The target was a bacterial 4,5-dioxygenase, or possibly one domain of it. Its binding site combined histidine-rich strands with neighboring loops and a few helical residues.

Target sequence: MPEISGYHAHVYFDAETKDLAARICSEARDLFGIDMGRIHERAVGPHPCWSCQLAFGPAQASDVIGWLATHRAGLTVFLHPETGNALQDHRDHAIWMGAQQPLKLDIFE

The starting binder was a nanobody (VHH): DVQLVESGGGLVQPGGSLRLSCVASGFTLSRYEMGWVRQAPGKGLEWVSEINTYGFTDYADSVKGRFAISRDNAKNTLYLQMNRLKPEDTAVYYCARGESLLGGGKYAGQGTQVTVSS

Co-folded model of the target and the binder:
Amino acid sequence: MPEISGYHAHVYFDAETKDLAARICSEARDLFGIDMGRIHERAVGPHPCWSCQLAFGPAQASDVIGWLATHRAGLTVFLHPETGNALQDHRDHAIWMGAQQPLKLDIFE
Amino acid sequence: DVQLVESGGGLVQPGGSLRLSCVASGFTLSRYEMGWVRQAPGKGLEWVSEINTYGFTDYADSVKGRFAISRDNAKNTLYLQMNRLKPEDTAVYYCARGESLLGGGKYAGQGTQVTVSS
């Protein structure tokens, strides 16, 4: 049984939805006191499009997940736990709000 | 509690090198986007460099090719290798987490002074 040290949620967007994604992420950061990463205007890591990372702990997960599910305003959110195994976290433990996207998982092999 | 402690600054002649270190405690550094910002005398904060959770790096134009950011996850430590230093690199350098890389905020260290002077 893997221990979950925290979660990442990645809010996906494009040039037309960048400002909306930034507002969603900053609201989540302010409401829950969680970490907001940089607004990435290119595909980074395994993500197939532009994204912004939210990082939070297990104690915050219930509130953050519920809020994102109801306030993502139609944007896709890719969420995963942090178990110490990045490949499994992105491949096997993926949680999608909205349409699932093809992840570039080969960076973990 | 979250702490970031910078070290490795000092006085160096133009053309010299320094390596800054930032030891993180209270959180796992590799879970967050991390980087360096600096504040020159009488100026505002300037973003310098960033490394994301997947290991991709990015740099301000003024330091590209001279500075290299890296991290050692086992030591929970972020580094900035600074080569070919110029007088305009003189600043207090801060290690920062997440949105604190955009200036201010509670996730930045106390800073380490770098002075480049002949």

All structures were computed, as was every verdict on whether a substitution helped or hurt binding; nothing was measured. Numbering runs sequentially along each chain, not by an antibody scheme.

In the starting model, binder Tyr54 sat among target Gly45, Pro46, Ile107 and Phe108 and hydrogen-bonded to His10, His47 and His90. Binder Arg31, Tyr32 and Thr53 met the strands, while Glu33 and Phe56 met the loops. Salt bridges joined binder Arg31, Glu50, Arg97 and Glu99 to target Glu82, Arg38, Asp35 and Arg29, respectively.

The first mutant, with tyrosine in place of Glu99 and arginine in place of Lys106, ranked higher than the start and became the current lead. Glu99 had paired with target Arg29 and made a backbone hydrogen bond with Met36. The tyrosine instead lay against target Arg38, and binder Phe56 gained contact with target Val44. Aromatic rings pack well against arginine, and position 106 had no lasting contact either way, so Tyr99 was the likelier contributor.

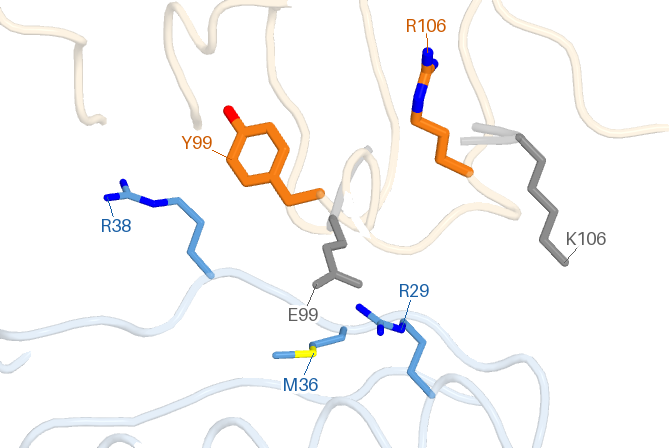
Tyrosine in place of Glu99 and arginine in place of Lys106, with old side chains gray, new ones orange, and target Arg29, Met36 and Arg38 blue. Dashes in these pictures mark polar contacts in a single prediction; the text counts only contacts that most of the models share.

Asparagine in place of Arg31, with lysine in place of Glu50, ranked far lower than the current lead, and the binder could not be placed reliably. In the lead, Arg31 bonded through its backbone to target His8, and Glu50 formed a salt bridge with target Arg38. Lysine would have set two positive charges together there, a plausible cause.

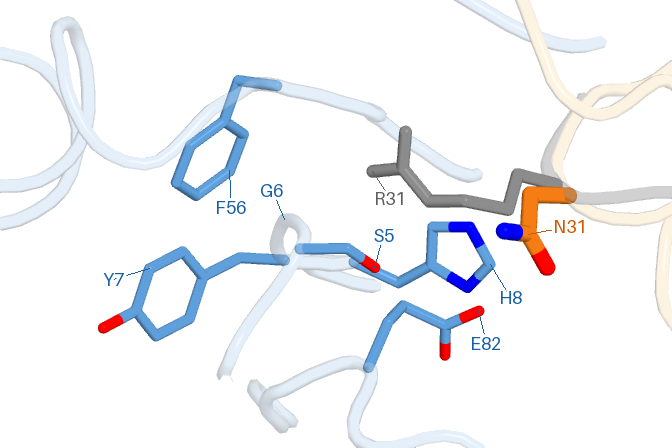
Asparagine in place of Arg31, overlaid on the lead's pose near target His8, Phe56 and Glu82.

A mutant carrying asparagine in place of Thr53 and serine in place of Tyr54 also ranked far lower, with no trustworthy pose. Thr53 had rested on target His8 and hydrogen-bonded to Gln53. Serine kept a hydroxyl but was probably too short to reach the target histidines that Tyr54 had engaged.

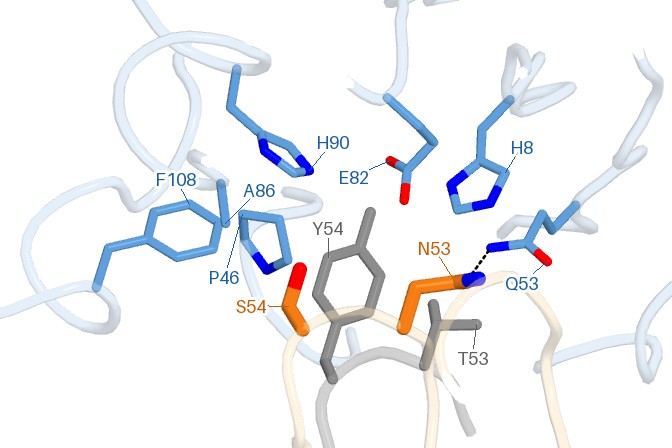
Serine in place of Tyr54 and asparagine in place of Thr53, with target His8, Pro46, Gln53 and His90.

With leucine in place of Phe56 and tyrosine in place of Gly98, the binder ranked lower. Leucine held target Val44 but lost Gly45, whose exposed backbone may suit a flat ring better. Gly98 had only grazed target Asp35 and Met36, whereas Tyr98 pressed against Gly37 and Arg38. Binder Asp58 replaced Trp47 against target Arg38, and Tyr54 lost its packing on target His90, so the new contacts came at a price.

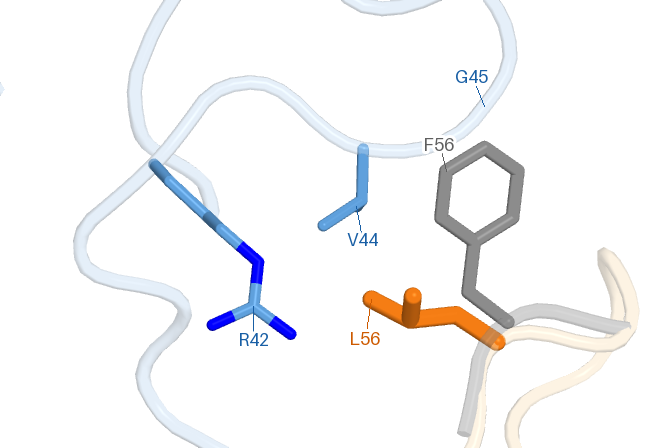
Leucine in place of binder Phe56, beside target Arg42, Val44 and Gly45.

Asparagine in place of Tyr32 together with threonine in place of Tyr54 ranked far lower. No dependable complex emerged. Tyr32 had covered target Asp35 and Ala55, so the mutant removed aromatic packing from two patches at once, and small polar side chains probably could not make up for it.

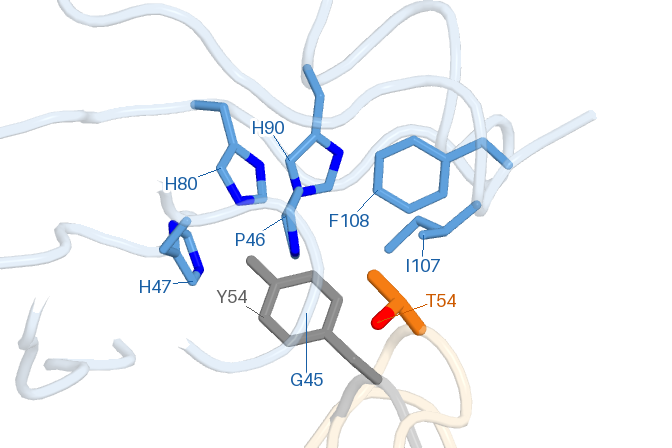
Threonine in place of Tyr54, among target Pro46, His47, His90 and Phe108.

Lysine in place of Arg31 and serine in place of Gly103 gave a lower rank. Lys31 kept the backbone bond to target His8 and touched Glu82, while Ser103 brushed target Arg29, where glycine had made no stable contact. Binder Tyr99 even gained a backbone bond to target Met36 and packing on Gly37. These contacts did not explain the decline.

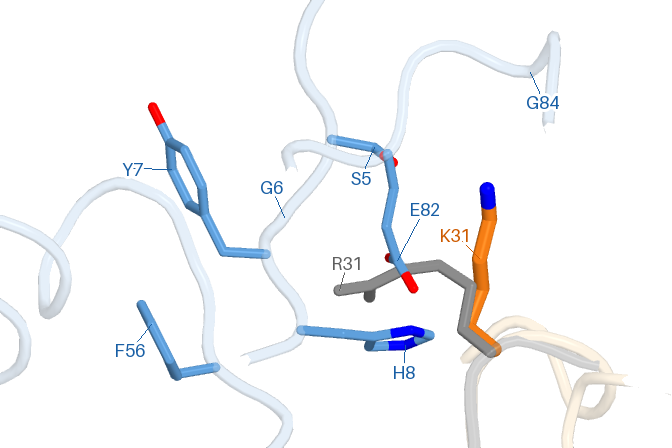
Lysine in place of Arg31, near target Gly6, His8 and Glu82.

The mutant with leucine in place of both Tyr54 and Gly98 ranked far lower, and its position on the target was uncertain. Leucine offered hydrophobic bulk at 54 but no hydroxyl for the target histidines. At 98 it may also have crowded the target loop around Asp35 and Met36, which glycine had merely skimmed.

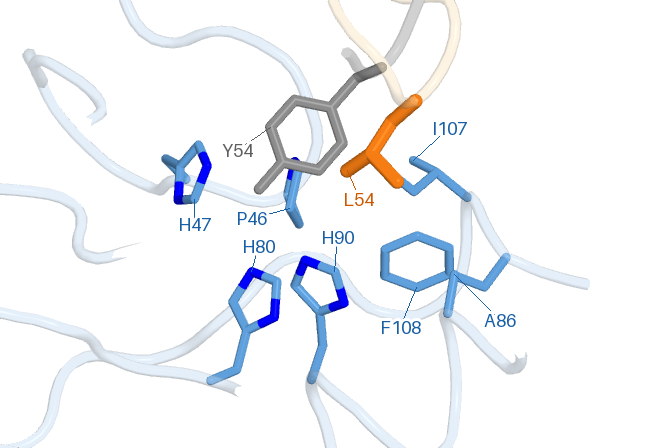
Leucine in place of Tyr54, with target Pro46, His47, His90 and Phe108.

Alanine in place of Glu33, combined with arginine in place of Tyr54, ranked far lower and yielded no reliable pose. Glu33 had lain against target Gly37 and hydrogen-bonded to His40 and the Arg38 backbone, bonds that a methyl group cannot make. Flexible, charged arginine was probably also a poor match for the pocket that had held the tyrosine ring.

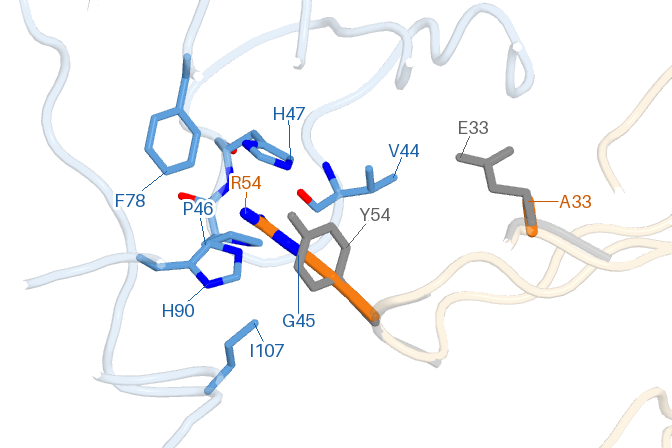
Arginine in place of Tyr54 and alanine in place of Glu33, overlaid on the lead's pose with target Pro46, His47 and His90.

When glycine in place of Arg31 accompanied arginine in place of Tyr54, the rank was again far lower, without a credible complex. Glycine could in principle have kept the backbone bond to target His8, though it may have loosened the binder's loop. Losing Tyr54's hydrogen bonds and packing seemed the likelier cause.

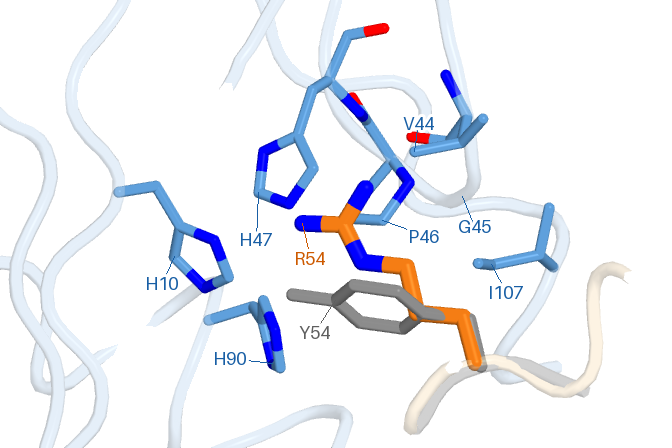
Arginine in place of Tyr54, superimposed on the lead's pose near target His10, His47 and His90.

Glycine in place of Tyr54 and tyrosine in place of Gly103 ranked far lower too, leaving the pose unresolved. Glycine would have left the histidine-lined pocket empty. A tyrosine at 103, a position that had lacked a regular target partner, evidently did not compensate.

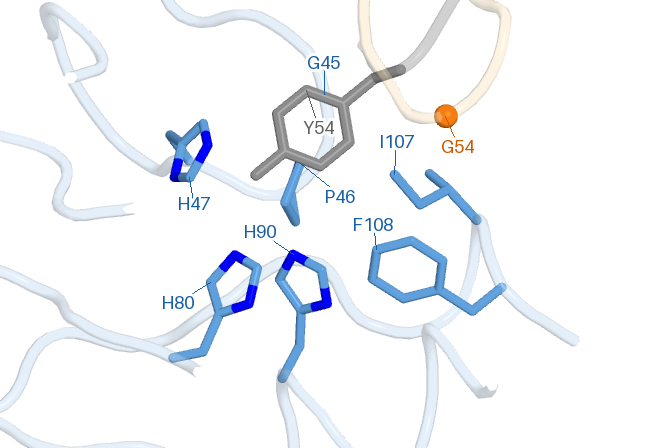
Glycine in place of Tyr54, with target Pro46, His47, His90 and Phe108.

Pairing lysine in place of Arg31 with tryptophan in place of Asn52 lowered the rank. Asn52 had lightly touched target His40 and Val44; tryptophan packed against both and His47, and the binder shifted. Lys31 lost the bond to target His8 and only grazed Ser5, while binder Tyr32, Glu33 and Glu50 lost packing on target Ala55, Gly37 and Arg38, respectively. Target Arg42 gained a salt bridge with binder Asp58 but also came near the like-charged binder Lys64. The large ring may have levered the interface out of register.

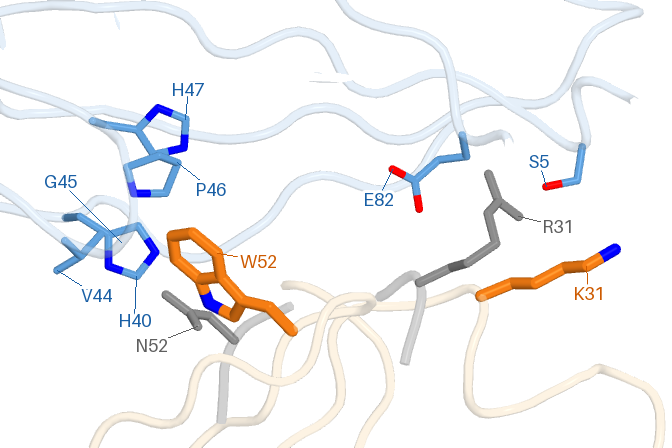
Lysine in place of Arg31 and tryptophan in place of Asn52, with target Ser5, His40, Val44 and His47.

With aspartate in place of Phe56 and tyrosine in place of Leu102, the binder ranked higher and became the current lead. Asp56 still touched target Val44 and exchanged packing on Gly45 for a hydrogen bond to its backbone, a natural partner for a short polar side chain. Tyr102 reached target Arg38, whereas leucine had made no lasting contact. Binder Tyr99 gained contacts with target Arg29 and the Met36 backbone, although binder Trp47 left Arg38. Either substitution could have driven the gain.

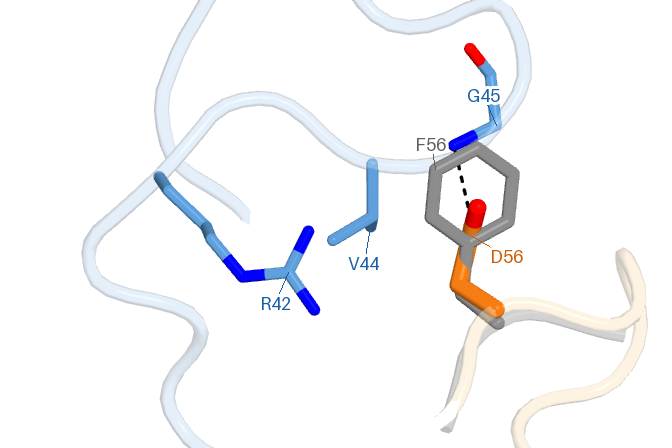
Aspartate in place of binder Phe56, beside target Arg42, Val44 and Gly45.

Leucine in place of Asn52 and tyrosine in place of Asp56 ranked lower than this new lead. Leu52 packed more fully on target His40 and Val44 than asparagine had, while Tyr56 kept Val44 but lost the Gly45 bond. Target Arg42 traded a backbone bond with binder Thr57 for a salt bridge with Asp58, and binder Arg31 gained a bond to the backbone of target Phe56. The lost hydrogen bonds may have outweighed these gains.

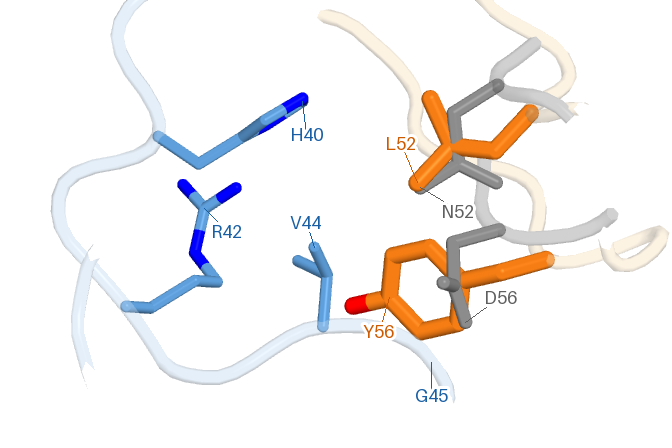
Tyrosine in place of Asp56 and leucine in place of Asn52, with target His40, Arg42, Val44 and Gly45.

A mutant carrying leucine in place of Gly105 and arginine in place of Tyr107 ranked higher and took over as the current lead. Neither position consistently touched the target before or after. Elsewhere, binder Trp47 and Tyr99 returned to target Arg38 as Tyr102 left it, Tyr99 gave up target Arg29, and binder Asp58 formed a salt bridge with target Arg42. The benefit was presumably indirect, perhaps through the shape of the binder's loop.

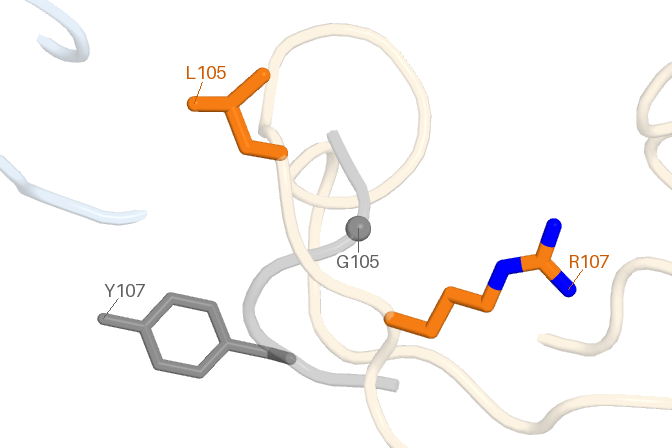
Arginine in place of Tyr107 and leucine in place of Gly105, with the old binder overlaid on the new pose and no target residue near enough to draw.

Valine in place of Tyr32 and proline in place of Asp56 sent the rank far lower. Val32 retained target Asp35 but no longer reached Ala55. Pro56 lost both target Val44 and the Gly45 bond. Binder Thr57 and Tyr99 also parted from target Arg42 and Arg38, respectively. Proline's rigid ring may have distorted the neighboring backbone.

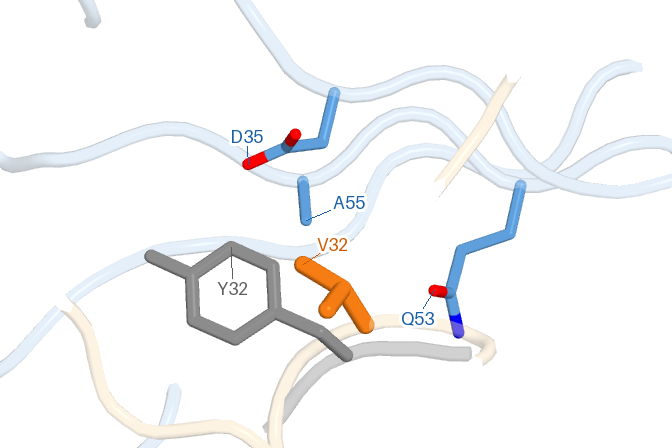
Valine in place of Tyr32, facing target Asp35, Gln53 and Ala55.

Arginine in place of Tyr54, this time with phenylalanine in place of Tyr99, ranked far lower and could not be positioned convincingly. Phenylalanine preserved a ring that could have lain on target Arg38, so suspicion fell mainly on the loss of Tyr54 from the histidine pocket.

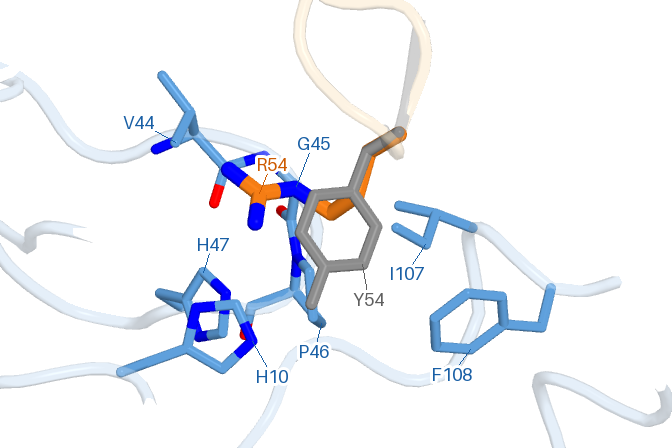
Arginine in place of Tyr54, overlaid on the lead's pose among target His10, Pro46, His47 and Phe108.

With asparagine in place of Tyr32 and lysine in place of Tyr99, the mutant ranked far lower. Tyr32's packing dwindled to glancing contacts with target Asp35, Gln53 and Ala55. Lys99 brought a positive charge beside target Arg38, probably replacing ring packing with repulsion. Binder Trp47, Asp56 and Thr57 also lost contacts with target Arg38, Val44 and Arg42, respectively.

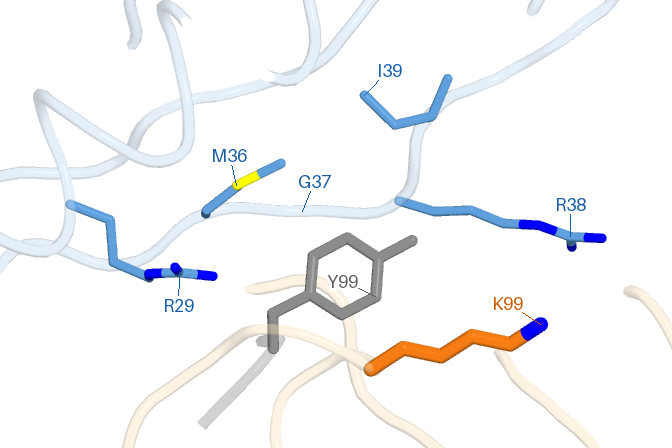
Lysine in place of Tyr99, near target Arg29, Met36 and Arg38.

Lysine in place of Arg31 and alanine in place of Gly98 ranked lower. In this lead, Arg31 touched target Gly6, bonded to His8 and the backbone of target Phe56, and formed a salt bridge with Glu82. Lysine kept only the His8 bond and added one to target Ser5, perhaps because its single amine could not span the partners of arginine's broad tip. Ala98 grazed target Met36 and Gly37 instead of Asp35 and Met36, and binder Tyr99 came away from target Arg38.

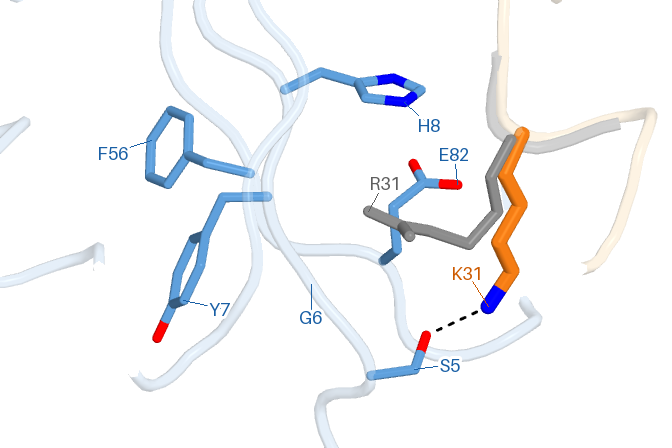
Lysine in place of Arg31, with target Ser5, Gly6, His8, Phe56 and Glu82.

The best design carried Asp56, Tyr99, Tyr102, Leu105, Arg106 and Arg107. It ranked far higher than the start, and its interface was predicted with confidence.

Final sequence: DVQLVESGGGLVQPGGSLRLSCVASGFTLSRYEMGWVRQAPGKGLEWVSEINTYGDTDYADSVKGRFAISRDNAKNTLYLQMNRLKPEDTAVYYCARGYSLYGGLRRAGQGTQVTVSS

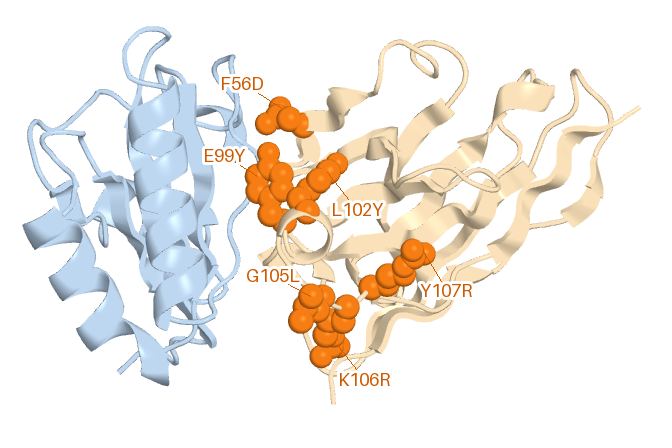
The final complex, with the target pale blue, the binder pale orange and side chains that differ from the start as orange spheres.

For this target, the predictions favored above all a tyrosine at binder position 54, supplying both a ring and hydrogen bonds among target His10, His47 and His90. Every mutant lacking it lost a reliable pose, although all substitutions came in pairs and none was tested alone. On the strand side, they favored binder Arg31 reaching target Glu82, an aromatic Tyr32 over target Asp35 and Ala55, and Thr53 bonding to target Gln53. Along the loops, the preferred binder offered acidic side chains: Glu33 to target His40, Asp56 to the Gly45 backbone and Asp58 to Arg42. It surrounded target Arg38 with its own Trp47, Glu50 and Tyr99, and kept Arg97 paired with target Asp35.

The predictions disfavored mutants with lysine at binder position 50 or 99 near target Arg38, any tested replacement of Arg31 or Tyr32, larger residues at 52 or 98, or proline at 56. Extra contacts did not reliably improve predicted binding, particularly when existing ones were lost along the way.